The target is an ASCH domain-containing protein from Leptospira: MKIISFANTSPAFIAKEKSVTRRNWKNDYAKRFKKNELIQGWNRSPRFKGKPIGIIRLIETPYQENTFLMPEDDYAKEGFKYLDQSPHLKTGSYKDKNLKKFFEEWKQSAVLLWVVRFEYVEVFK

The starting binder is an antibody Fv: VH: QVQLQQSGPRLVRPSQTLSLTCAISGDSVSNTAAYWSWIRQSPSRGLEWLGRTYYTSRWKNDYAVSVKSRITVNPDTSRNQFTLQLNSVTPEDTALYYCARRSHRSADPNAGFAYWGQGTLVTVSS VL: QSALTQPASVSGSPGQSITISCTGTSSSGIIWNLVSWYQQHPDKAPKVLLYEVSRRASGVSSRFSGSKSGNTASLTISGLQAEDQADYHCSSAAYQTEVVFGGGTKLTVL

The two are predicted to dock like this:
Amino acid sequence: MKIISFANTSPAFIAKEKSVTRRNWKNDYAKRFKKNELIQGWNRSPRFKGKPIGIIRLIETPYQENTFLMPEDDYAKEGFKYLDQSPHLKTGSYKDKNLKKFFEEWKQSAVLLWVVRFEYVEVFK
Amino acid sequence: QVQLQQSGPRLVRPSQTLSLTCAISGDSVSNTAAYWSWIRQSPSRGLEWLGRTYYTSRWKNDYAVSVKSRITVNPDTSRNQFTLQLNSVTPEDTALYYCARRSHRSADPNAGFAYWGQGTLVTVSS
Amino acid sequence: QSALTQPASVSGSPGQSITISCTGTSSSGIIWNLVSWYQQHPDKAPKVLLYEVSRRASGVSSRFSGSKSGNTASLTISGLQAEDQADYHCSSAAYQTEVVFGGGTKLTVL
Repeated sequence: MKIISFANTSPAFIAKEKSVTRRNWKNDYAKRFKKNELIQGWNRSPRFKGKPIGIIRLIETPYQENTFLMPEDDYAKEGFKYLDQSPHLKTGSYKDKNLKKFFEEWKQSAVLLWVVRFEYVEVFK
Repeated sequence: QVQLQQSGPRLVRPSQTLSLTCAISGDSVSNTAAYWSWIRQSPSRGLEWLGRTYYTSRWKNDYAVSVKSRITVNPDTSRNQFTLQLNSVTPEDTALYYCARRSHRSADPNAGFAYWGQGTLVTVSS
Repeated sequence: QSALTQPASVSGSPGQSITISCTGTSSSGIIWNLVSWYQQHPDKAPKVLLYEVSRRASGVSSRFSGSKSGNTASLTISGLQAEDQADYHCSSAAYQTEVVFGGGTKLTVL
């Protein structure tokens, strides 16, 4: 089972407030993911002594998208809205950051990323 | 294959509403990867993007600032089509009108405005 | 006036290469990574040639290539052919949600 680490958005993942993530993956790696595949979610990669926080199912095969074209609703689906409303849960580079402003700056950076859309199977507690 | 078929009147009087329809085959108007757009072309302004409709978790619209006060673009899921309404037209709205589909996803070989309707020449005249 | 400026016309002979420019300003807000190019023959709808600067649309000849540098995008047509005689339009996103087109370039093949 492949893994995806959610790092600073892990609190939004645990709250089931995150349903999309964007990755700068190499094409060969990204193409190994398929619609309906089960993926283990982690708070950090195993290399950084993370632990599993849940299981997700991909609702479509990952695809590339320029960040300028990100749907506005992805502010919420990335978990940023939840974290902006719960600032005590912000960690790392997100601490003291306005994530709505970050999302708009990310759109303007116009970079090409792999989009992973998913639903929850289970959140570990 | 995706095809776009336009319909609507070719003559509209000043101050009236211009209404055009774009019927879709080979795709769904609710396809979350697609932007459904209206673009017009005139000798004086060339190609001019007017606006779009699209579906994410809800229906949304984006309109060009130049027409934002007069334009509406609506989906019709039951007929798999989308419409343009442009209110209070003047002779400056005379143009060849196109509907077009754009994918907002990269690496799609049909990205960009890859699908266009046949065009409708609309004349605004008394 | 368009935020994207193209030459009004260019010309070339069969077999030559030609380049059509598409230029904005730093203040125009053009998203250069999203530049696309369209070919339009008389009485026809535009046909997409390139998107995202240099990606060729399905069925488009490798004679068509694209690039960008600074505030300019370029379409290059190599091995020019009579059927390449057409109007060419650049386009990109600008500001939050707007799409803009260049004024168009008439290519004549002599």

The site combines target strand residues Tyr63 to Asn66, Leu112 and Trp114 with helical residues that include Phe68, Leu69, Asp73 and Lys107. Loops contribute Glu60, Pro71 and Ala110. Numbering is sequential along each chain.

All structures and binding outcomes here are computed predictions, with no measured affinities behind them. Each design is compared with the incumbent, the best so far. Initially this is the starting Fv, which cannot be placed confidently on the target.

## Design 1: heavy-chain A107T

Heavy-chain A107T is predicted to be highly beneficial and is carried forward. The complex now has a defined pose, with Thr107 in CDR-H3 hydrogen-bonding to the backbone of target Gln64 and packing against Gln64 and Trp114. Threonine's compact pairing of hydroxyl and methyl groups probably suits this junction of exposed backbone and aromatic surface.

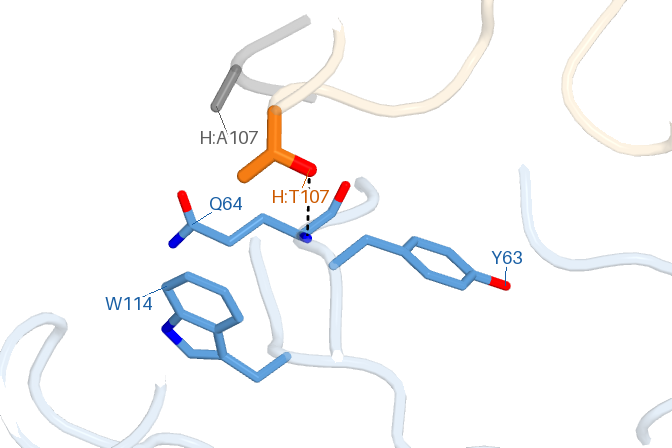
Heavy-chain A107T, with the old side chain in gray, the new in orange, and target Tyr63, Gln64 and Trp114 in blue. These views use one predicted model apiece and draw its polar contacts as dashes; the description keeps to bonds found in a majority of the models.

## Design 2: heavy-chain H104D + light-chain Q96V

With heavy-chain H104D + light-chain Q96V, predicted binding is reduced. Heavy-chain Asp104 still rests on target Leu69 but loses histidine's hydrogen bond to Glu65, which it may repel. Light-chain residue 96 only grazes target Phe68 either way. Heavy-chain Thr56 also leaves target Pro71, and light-chain Arg55 loses its hydrogen bond to target Gln64. Neither swap can be blamed alone.

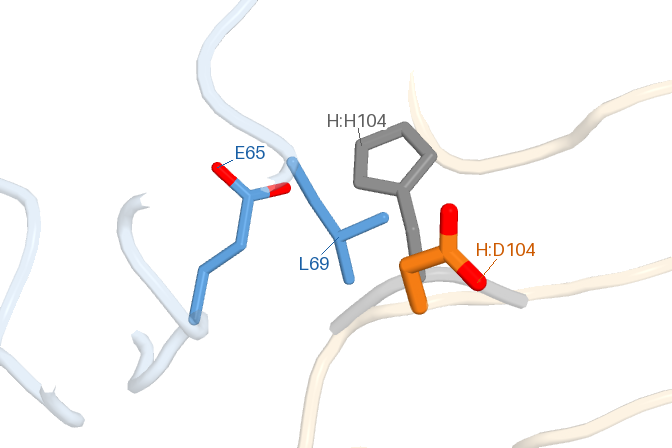
Heavy-chain H104D beside target Glu65 and Leu69.

## Design 3: heavy-chain T56Y + R105E

Heavy-chain T56Y + R105E is expected to be a far weaker binder, and no reliable pose remains. In the incumbent, Thr56 contacts target Pro71 and hydrogen-bonds to Asp73, while Arg105 forms a salt bridge with target Glu60 and lies against Tyr63, despite nearby target Arg117. Tyrosine's bulk, charge reversal opposite Glu60, or both could be responsible.

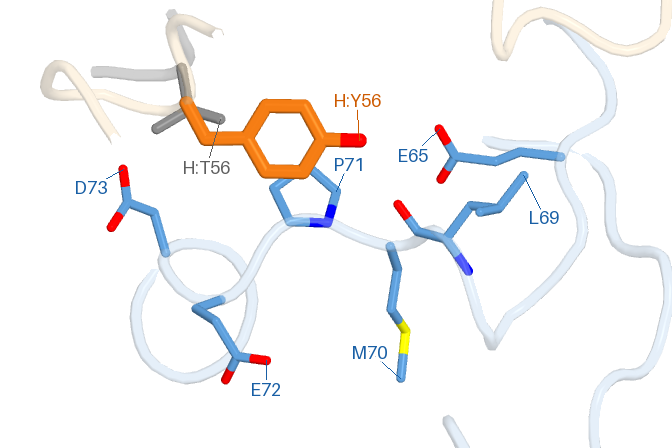
Heavy-chain T56Y laid onto the incumbent's pose, near target Pro71, Glu72 and Asp73.

## Design 4: light-chain E52K

Light-chain E52K is predicted to be severely deleterious. Glu52 in CDR-L2 only brushes target Leu112, yet lysine here leaves the Fv without a dependable pose. Charge reversal may disturb the surrounding loops, but the contacts do not explain the result.

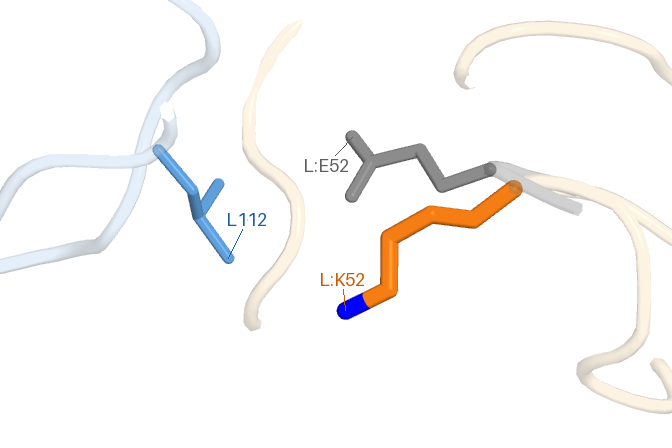
Light-chain E52K near target Leu112.

## Design 5: heavy-chain H104R

The modelled interaction gets stronger with heavy-chain H104R, which joins the incumbent. Arginine preserves the packing on target Leu69 and replaces histidine's hydrogen bond to Glu65 with a salt bridge. Its long stem and charged tip match these neighbors, although that does not establish the bridge as the source of the gain.

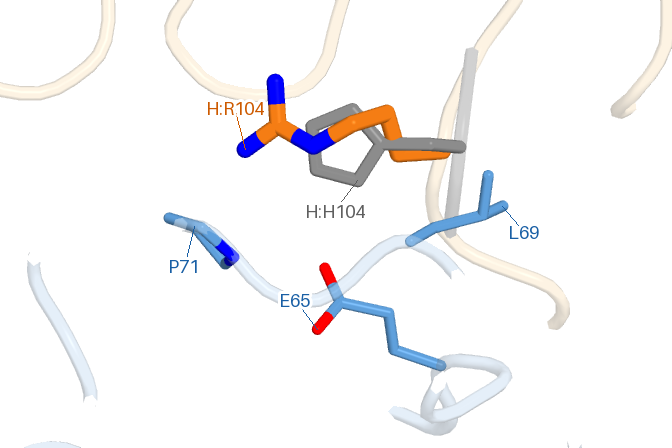
Heavy-chain H104R with target Glu65, Leu69 and Pro71.

## Design 6: light-chain N33F

Light-chain N33F is predicted to be very harmful. Asn33 in CDR-L1 hydrogen-bonds to the backbone of target Ala110, whereas phenylalanine merely skims Ala110 and Asn66. The ring apparently sacrifices a polar anchor without finding useful packing.

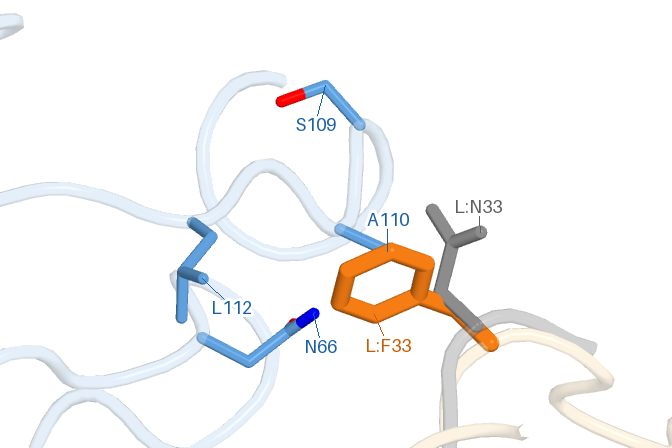
Light-chain N33F among target Asn66, Ser109, Ala110 and Leu112.

## Design 7: heavy-chain A34I + light-chain Y95S

Heavy-chain A34I + light-chain Y95S improves predicted binding, and both swaps are kept. Before and after, heavy-chain residue 34 has no persistent target contact and light-chain residue 95 scarcely reaches target Phe68. However, light-chain Gln96 now packs against Phe68 and hydrogen-bonds to its backbone and to target Lys107, while heavy-chain Arg58 loses a salt bridge to target Asp73. The benefit seems indirect and cannot be assigned to either swap.

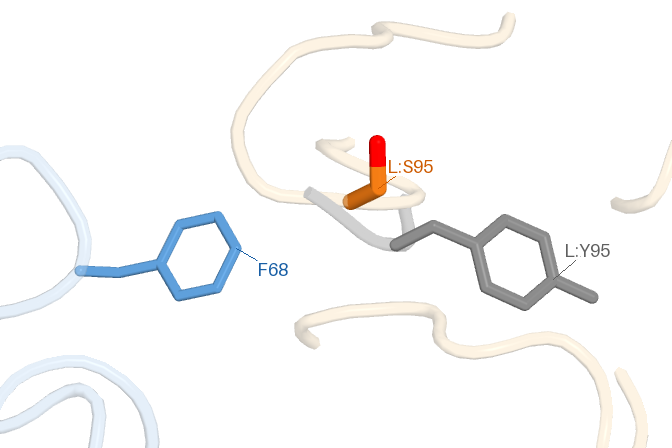
Light-chain Y95S beside target Phe68.

## Design 8: heavy-chain S106H + light-chain S95T

Heavy-chain S106H + light-chain S95T is expected to be a weaker binder. Heavy-chain His106 keeps serine's packing and backbone hydrogen bond with target Gln64 and also reaches Leu112. Light-chain Thr95 stays at the fringe of target Phe68. Heavy-chain Lys60 gains a salt bridge to target Asp73, but light-chain Arg55 and Gln96 lose their hydrogen bonds to target Gln64 and Phe68, respectively. These losses may outweigh the gains, whichever swap causes them.

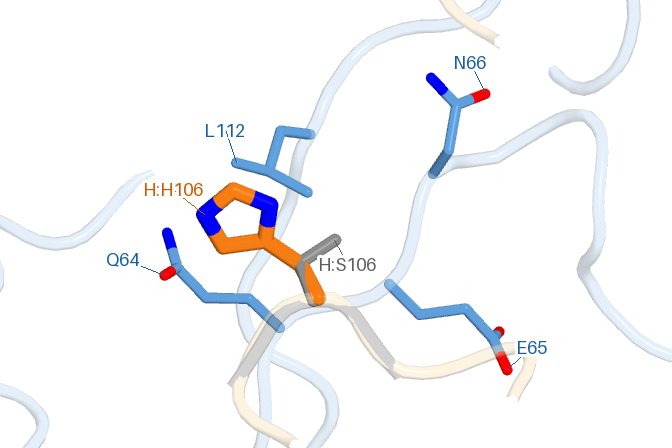
Heavy-chain S106H with target Gln64, Glu65, Asn66 and Leu112.

## Design 9: light-chain I31W

Light-chain I31W greatly reduces predicted binding. Isoleucine rests on target Phe68, and tryptophan extends that contact to Gln108 and Ala110. Heavy-chain Thr56 gains a hydrogen bond to target Asp73, but light-chain Gln96 loses those to target Phe68 and Lys107. The large indole may cover more surface at the cost of displacing its neighbors.

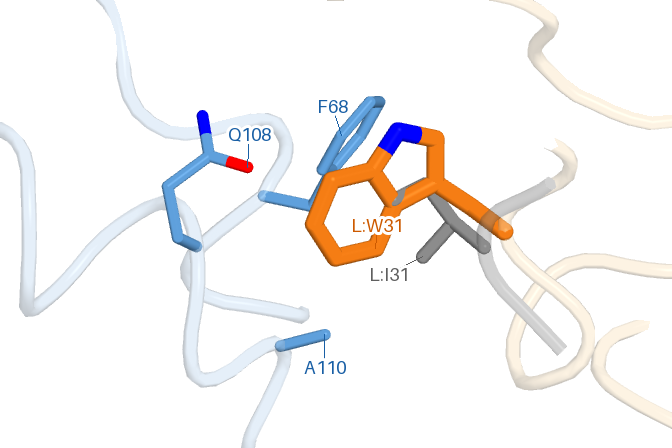
Light-chain I31W against target Phe68, Gln108 and Ala110.

## Design 10: heavy-chain R104K

Heavy-chain R104K is predicted to be neutral, so the incumbent stands. Lysine retains contact with target Leu69 but lacks arginine's salt bridge to Glu65 and hydrogen bond to the Leu69 backbone. Those polar contacts therefore appear dispensable.

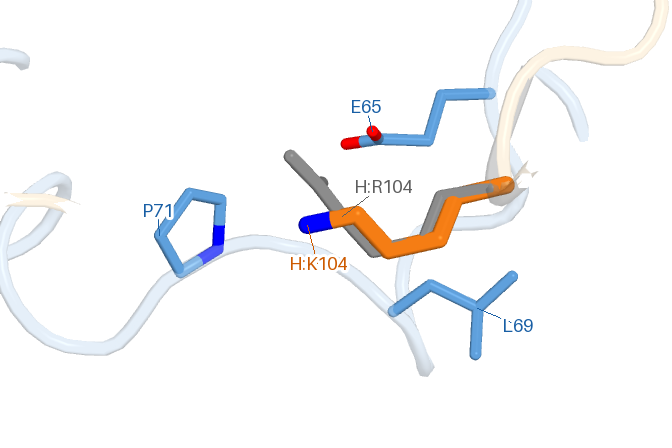
Heavy-chain R104K near target Glu65, Leu69 and Pro71.

## Design 11: light-chain A93Y

Light-chain A93Y leaves predicted binding essentially unchanged and is not kept. Alanine contacts target Phe68, and tyrosine adds Leu69, while light-chain Arg55 loses its hydrogen bond to target Gln64. There seems to be room for a ring here, with gain and loss perhaps cancelling.

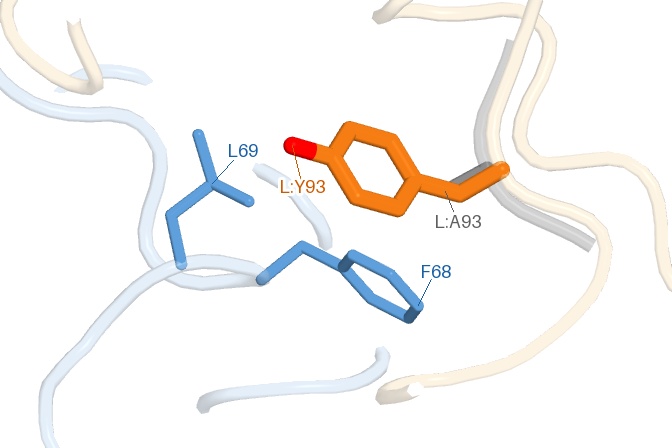
Light-chain A93Y beside target Phe68 and Leu69.

## Design 12: heavy-chain R105S

With heavy-chain R105S, the modelled interaction gets much weaker. Serine still touches target Tyr63, but the salt bridge to Glu60 disappears, and heavy-chain Arg104 now sits near the like charge of target Arg117. New polar contacts from heavy-chain Thr56 and Lys60 to target Asp73 do not compensate, suggesting that the Glu60 pairing matters.

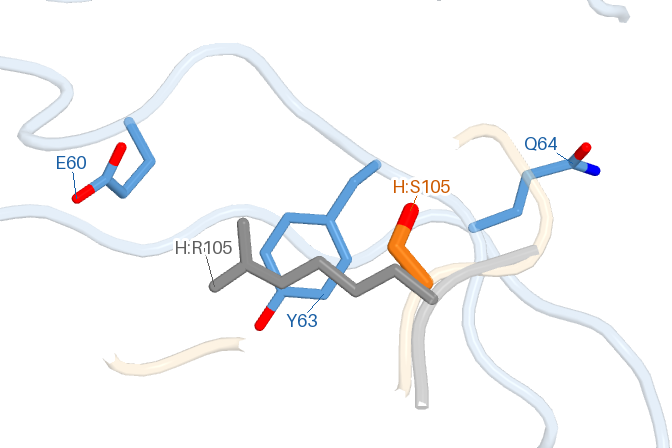
Heavy-chain R105S with target Glu60, Tyr63 and Gln64.

## Design 13: light-chain I31E

Light-chain I31E is predicted to be harmless, but does not replace the incumbent. Glutamate maintains packing on target Phe68 and adds Ala110. As with tryptophan, heavy-chain Thr56 gains a hydrogen bond to target Asp73 and light-chain Gln96 loses one to Phe68. This time the bond to target Lys107 survives, which may explain why the slimmer side chain is tolerated.

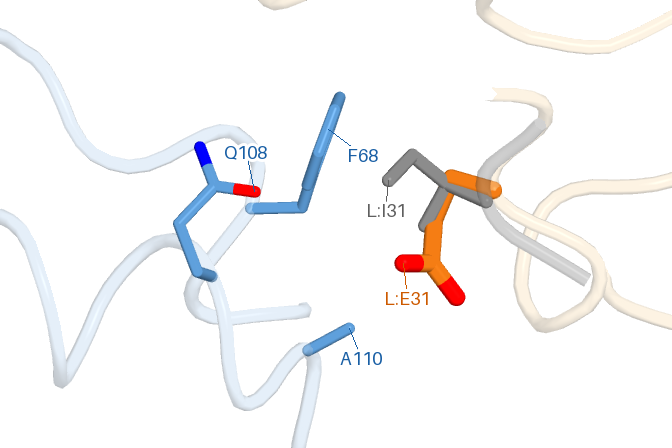
Light-chain I31E against target Phe68, Gln108 and Ala110.

## Design 14: heavy-chain R104V

Heavy-chain R104V is predicted to be roughly neutral, and arginine stays. Valine gives up the polar contacts with target Glu65 and the Leu69 backbone but still packs against Leu69, so positive charge seems unnecessary. Histidine also made that packing contact, leaving its poorer showing unexplained.

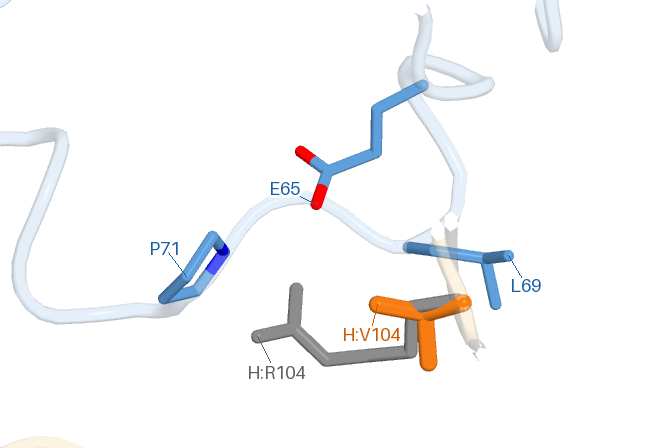
Heavy-chain R104V near target Glu65, Leu69 and Pro71.

## Design 15: heavy-chain S106W + T107Y

Heavy-chain S106W + T107Y is predicted to be strongly deleterious. Trp106 preserves serine's contacts with target Gln64 and adds Leu112. Tyr107 abandons threonine's hydrogen bond and packing at target Gln64 and Trp114, settling on Thr61 and Tyr63. Heavy-chain Arg105 and light-chain Glu52 gain hydrogen bonds to target Tyr63 and Asn66, respectively, while heavy-chain Thr56 leaves target Pro71. Losing threonine's fit is a plausible cause, given Design 1, though tryptophan may contribute.

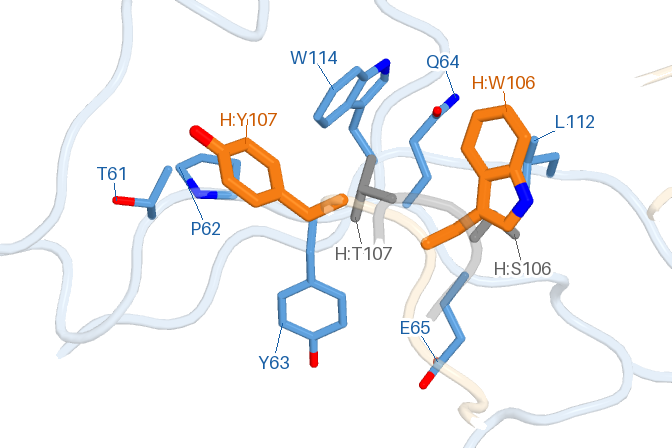
Heavy-chain S106W + T107Y among target Thr61, Tyr63, Gln64, Leu112 and Trp114.

## Design 16: heavy-chain R105Y + S106N

Heavy-chain R105Y + S106N is expected to be a much weaker binder. Tyr105 lies against target Tyr63 but cannot form the Glu60 salt bridge. Asn106 keeps the contacts with target Gln64 and adds Leu112, while heavy-chain Arg104 loses its packing on target Leu69. The result fits a need for arginine at 105, although the two swaps are not separated.

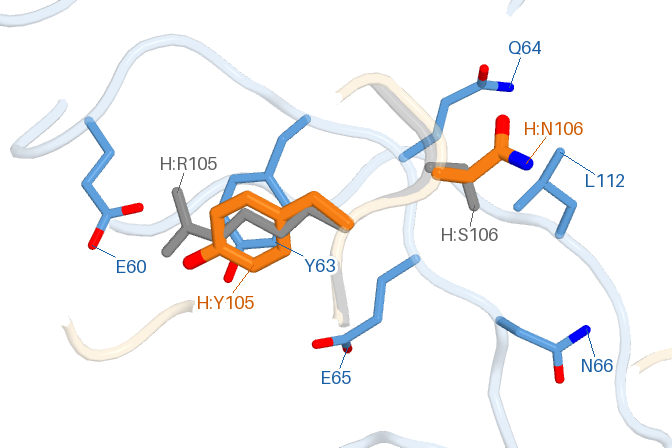
Heavy-chain R105Y + S106N with target Glu60, Tyr63, Gln64 and Leu112.

## What the target wants

The best overall is Design 7, carrying heavy-chain A34I + H104R + A107T and light-chain Y95S. It has a confidently modelled interface and is expected to be a far stronger binder than the start.

Its sequence is: VH: QVQLQQSGPRLVRPSQTLSLTCAISGDSVSNTAIYWSWIRQSPSRGLEWLGRTYYTSRWKNDYAVSVKSRITVNPDTSRNQFTLQLNSVTPEDTALYYCARRSRRSTDPNAGFAYWGQGTLVTVSS VL: QSALTQPASVSGSPGQSITISCTGTSSSGIIWNLVSWYQQHPDKAPKVLLYEVSRRASGVSSRFSGSKSGNTASLTISGLQAEDQADYHCSSAASQTEVVFGGGTKLTVL

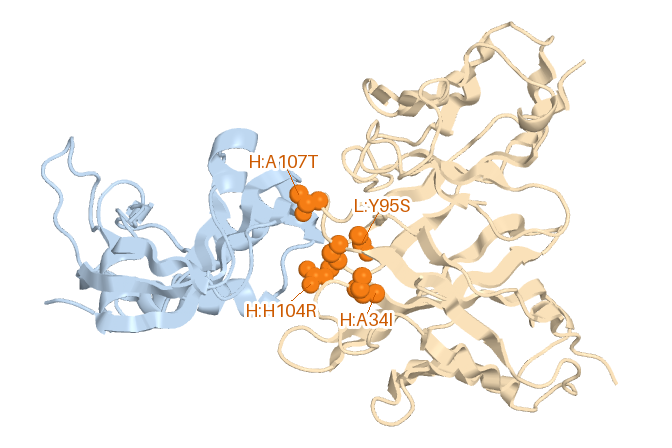
The final complex, with the target in pale blue, the binder in pale orange and side chains that differ from the start as orange spheres.

The predictions favor a CDR-H3 fitted against the target strand around Gln64. Heavy-chain 107 is best served by threonine, which bonds to the Gln64 backbone and packs on target Trp114, and heavy-chain 105 by arginine, paired with target Glu60. Serine suffices for the backbone hydrogen bond at heavy-chain 106, where larger residues appear only in unfavorable double swaps. Heavy-chain 104 is more permissive, accepting arginine, lysine or valine against target Leu69. Heavy-chain Thr56 and Ser57 extend the interface to target Pro71 and Asp73.

On the light chain, the predictions favor Asn33 bonded to the backbone of target Ala110, with Ile31, Leu34, Ala93 and Gln96 surrounding target Phe68. Light-chain Gln96 and Arg55 add hydrogen bonds to target Lys107 and Gln64, respectively.

They disfavor large aromatics at light-chain 31 and 33, lysine at light-chain 52, and the loss of heavy-chain Arg105 or Thr107. At this site, preserving a few well-placed polar contacts appears to matter more for predicted binding than covering extra surface.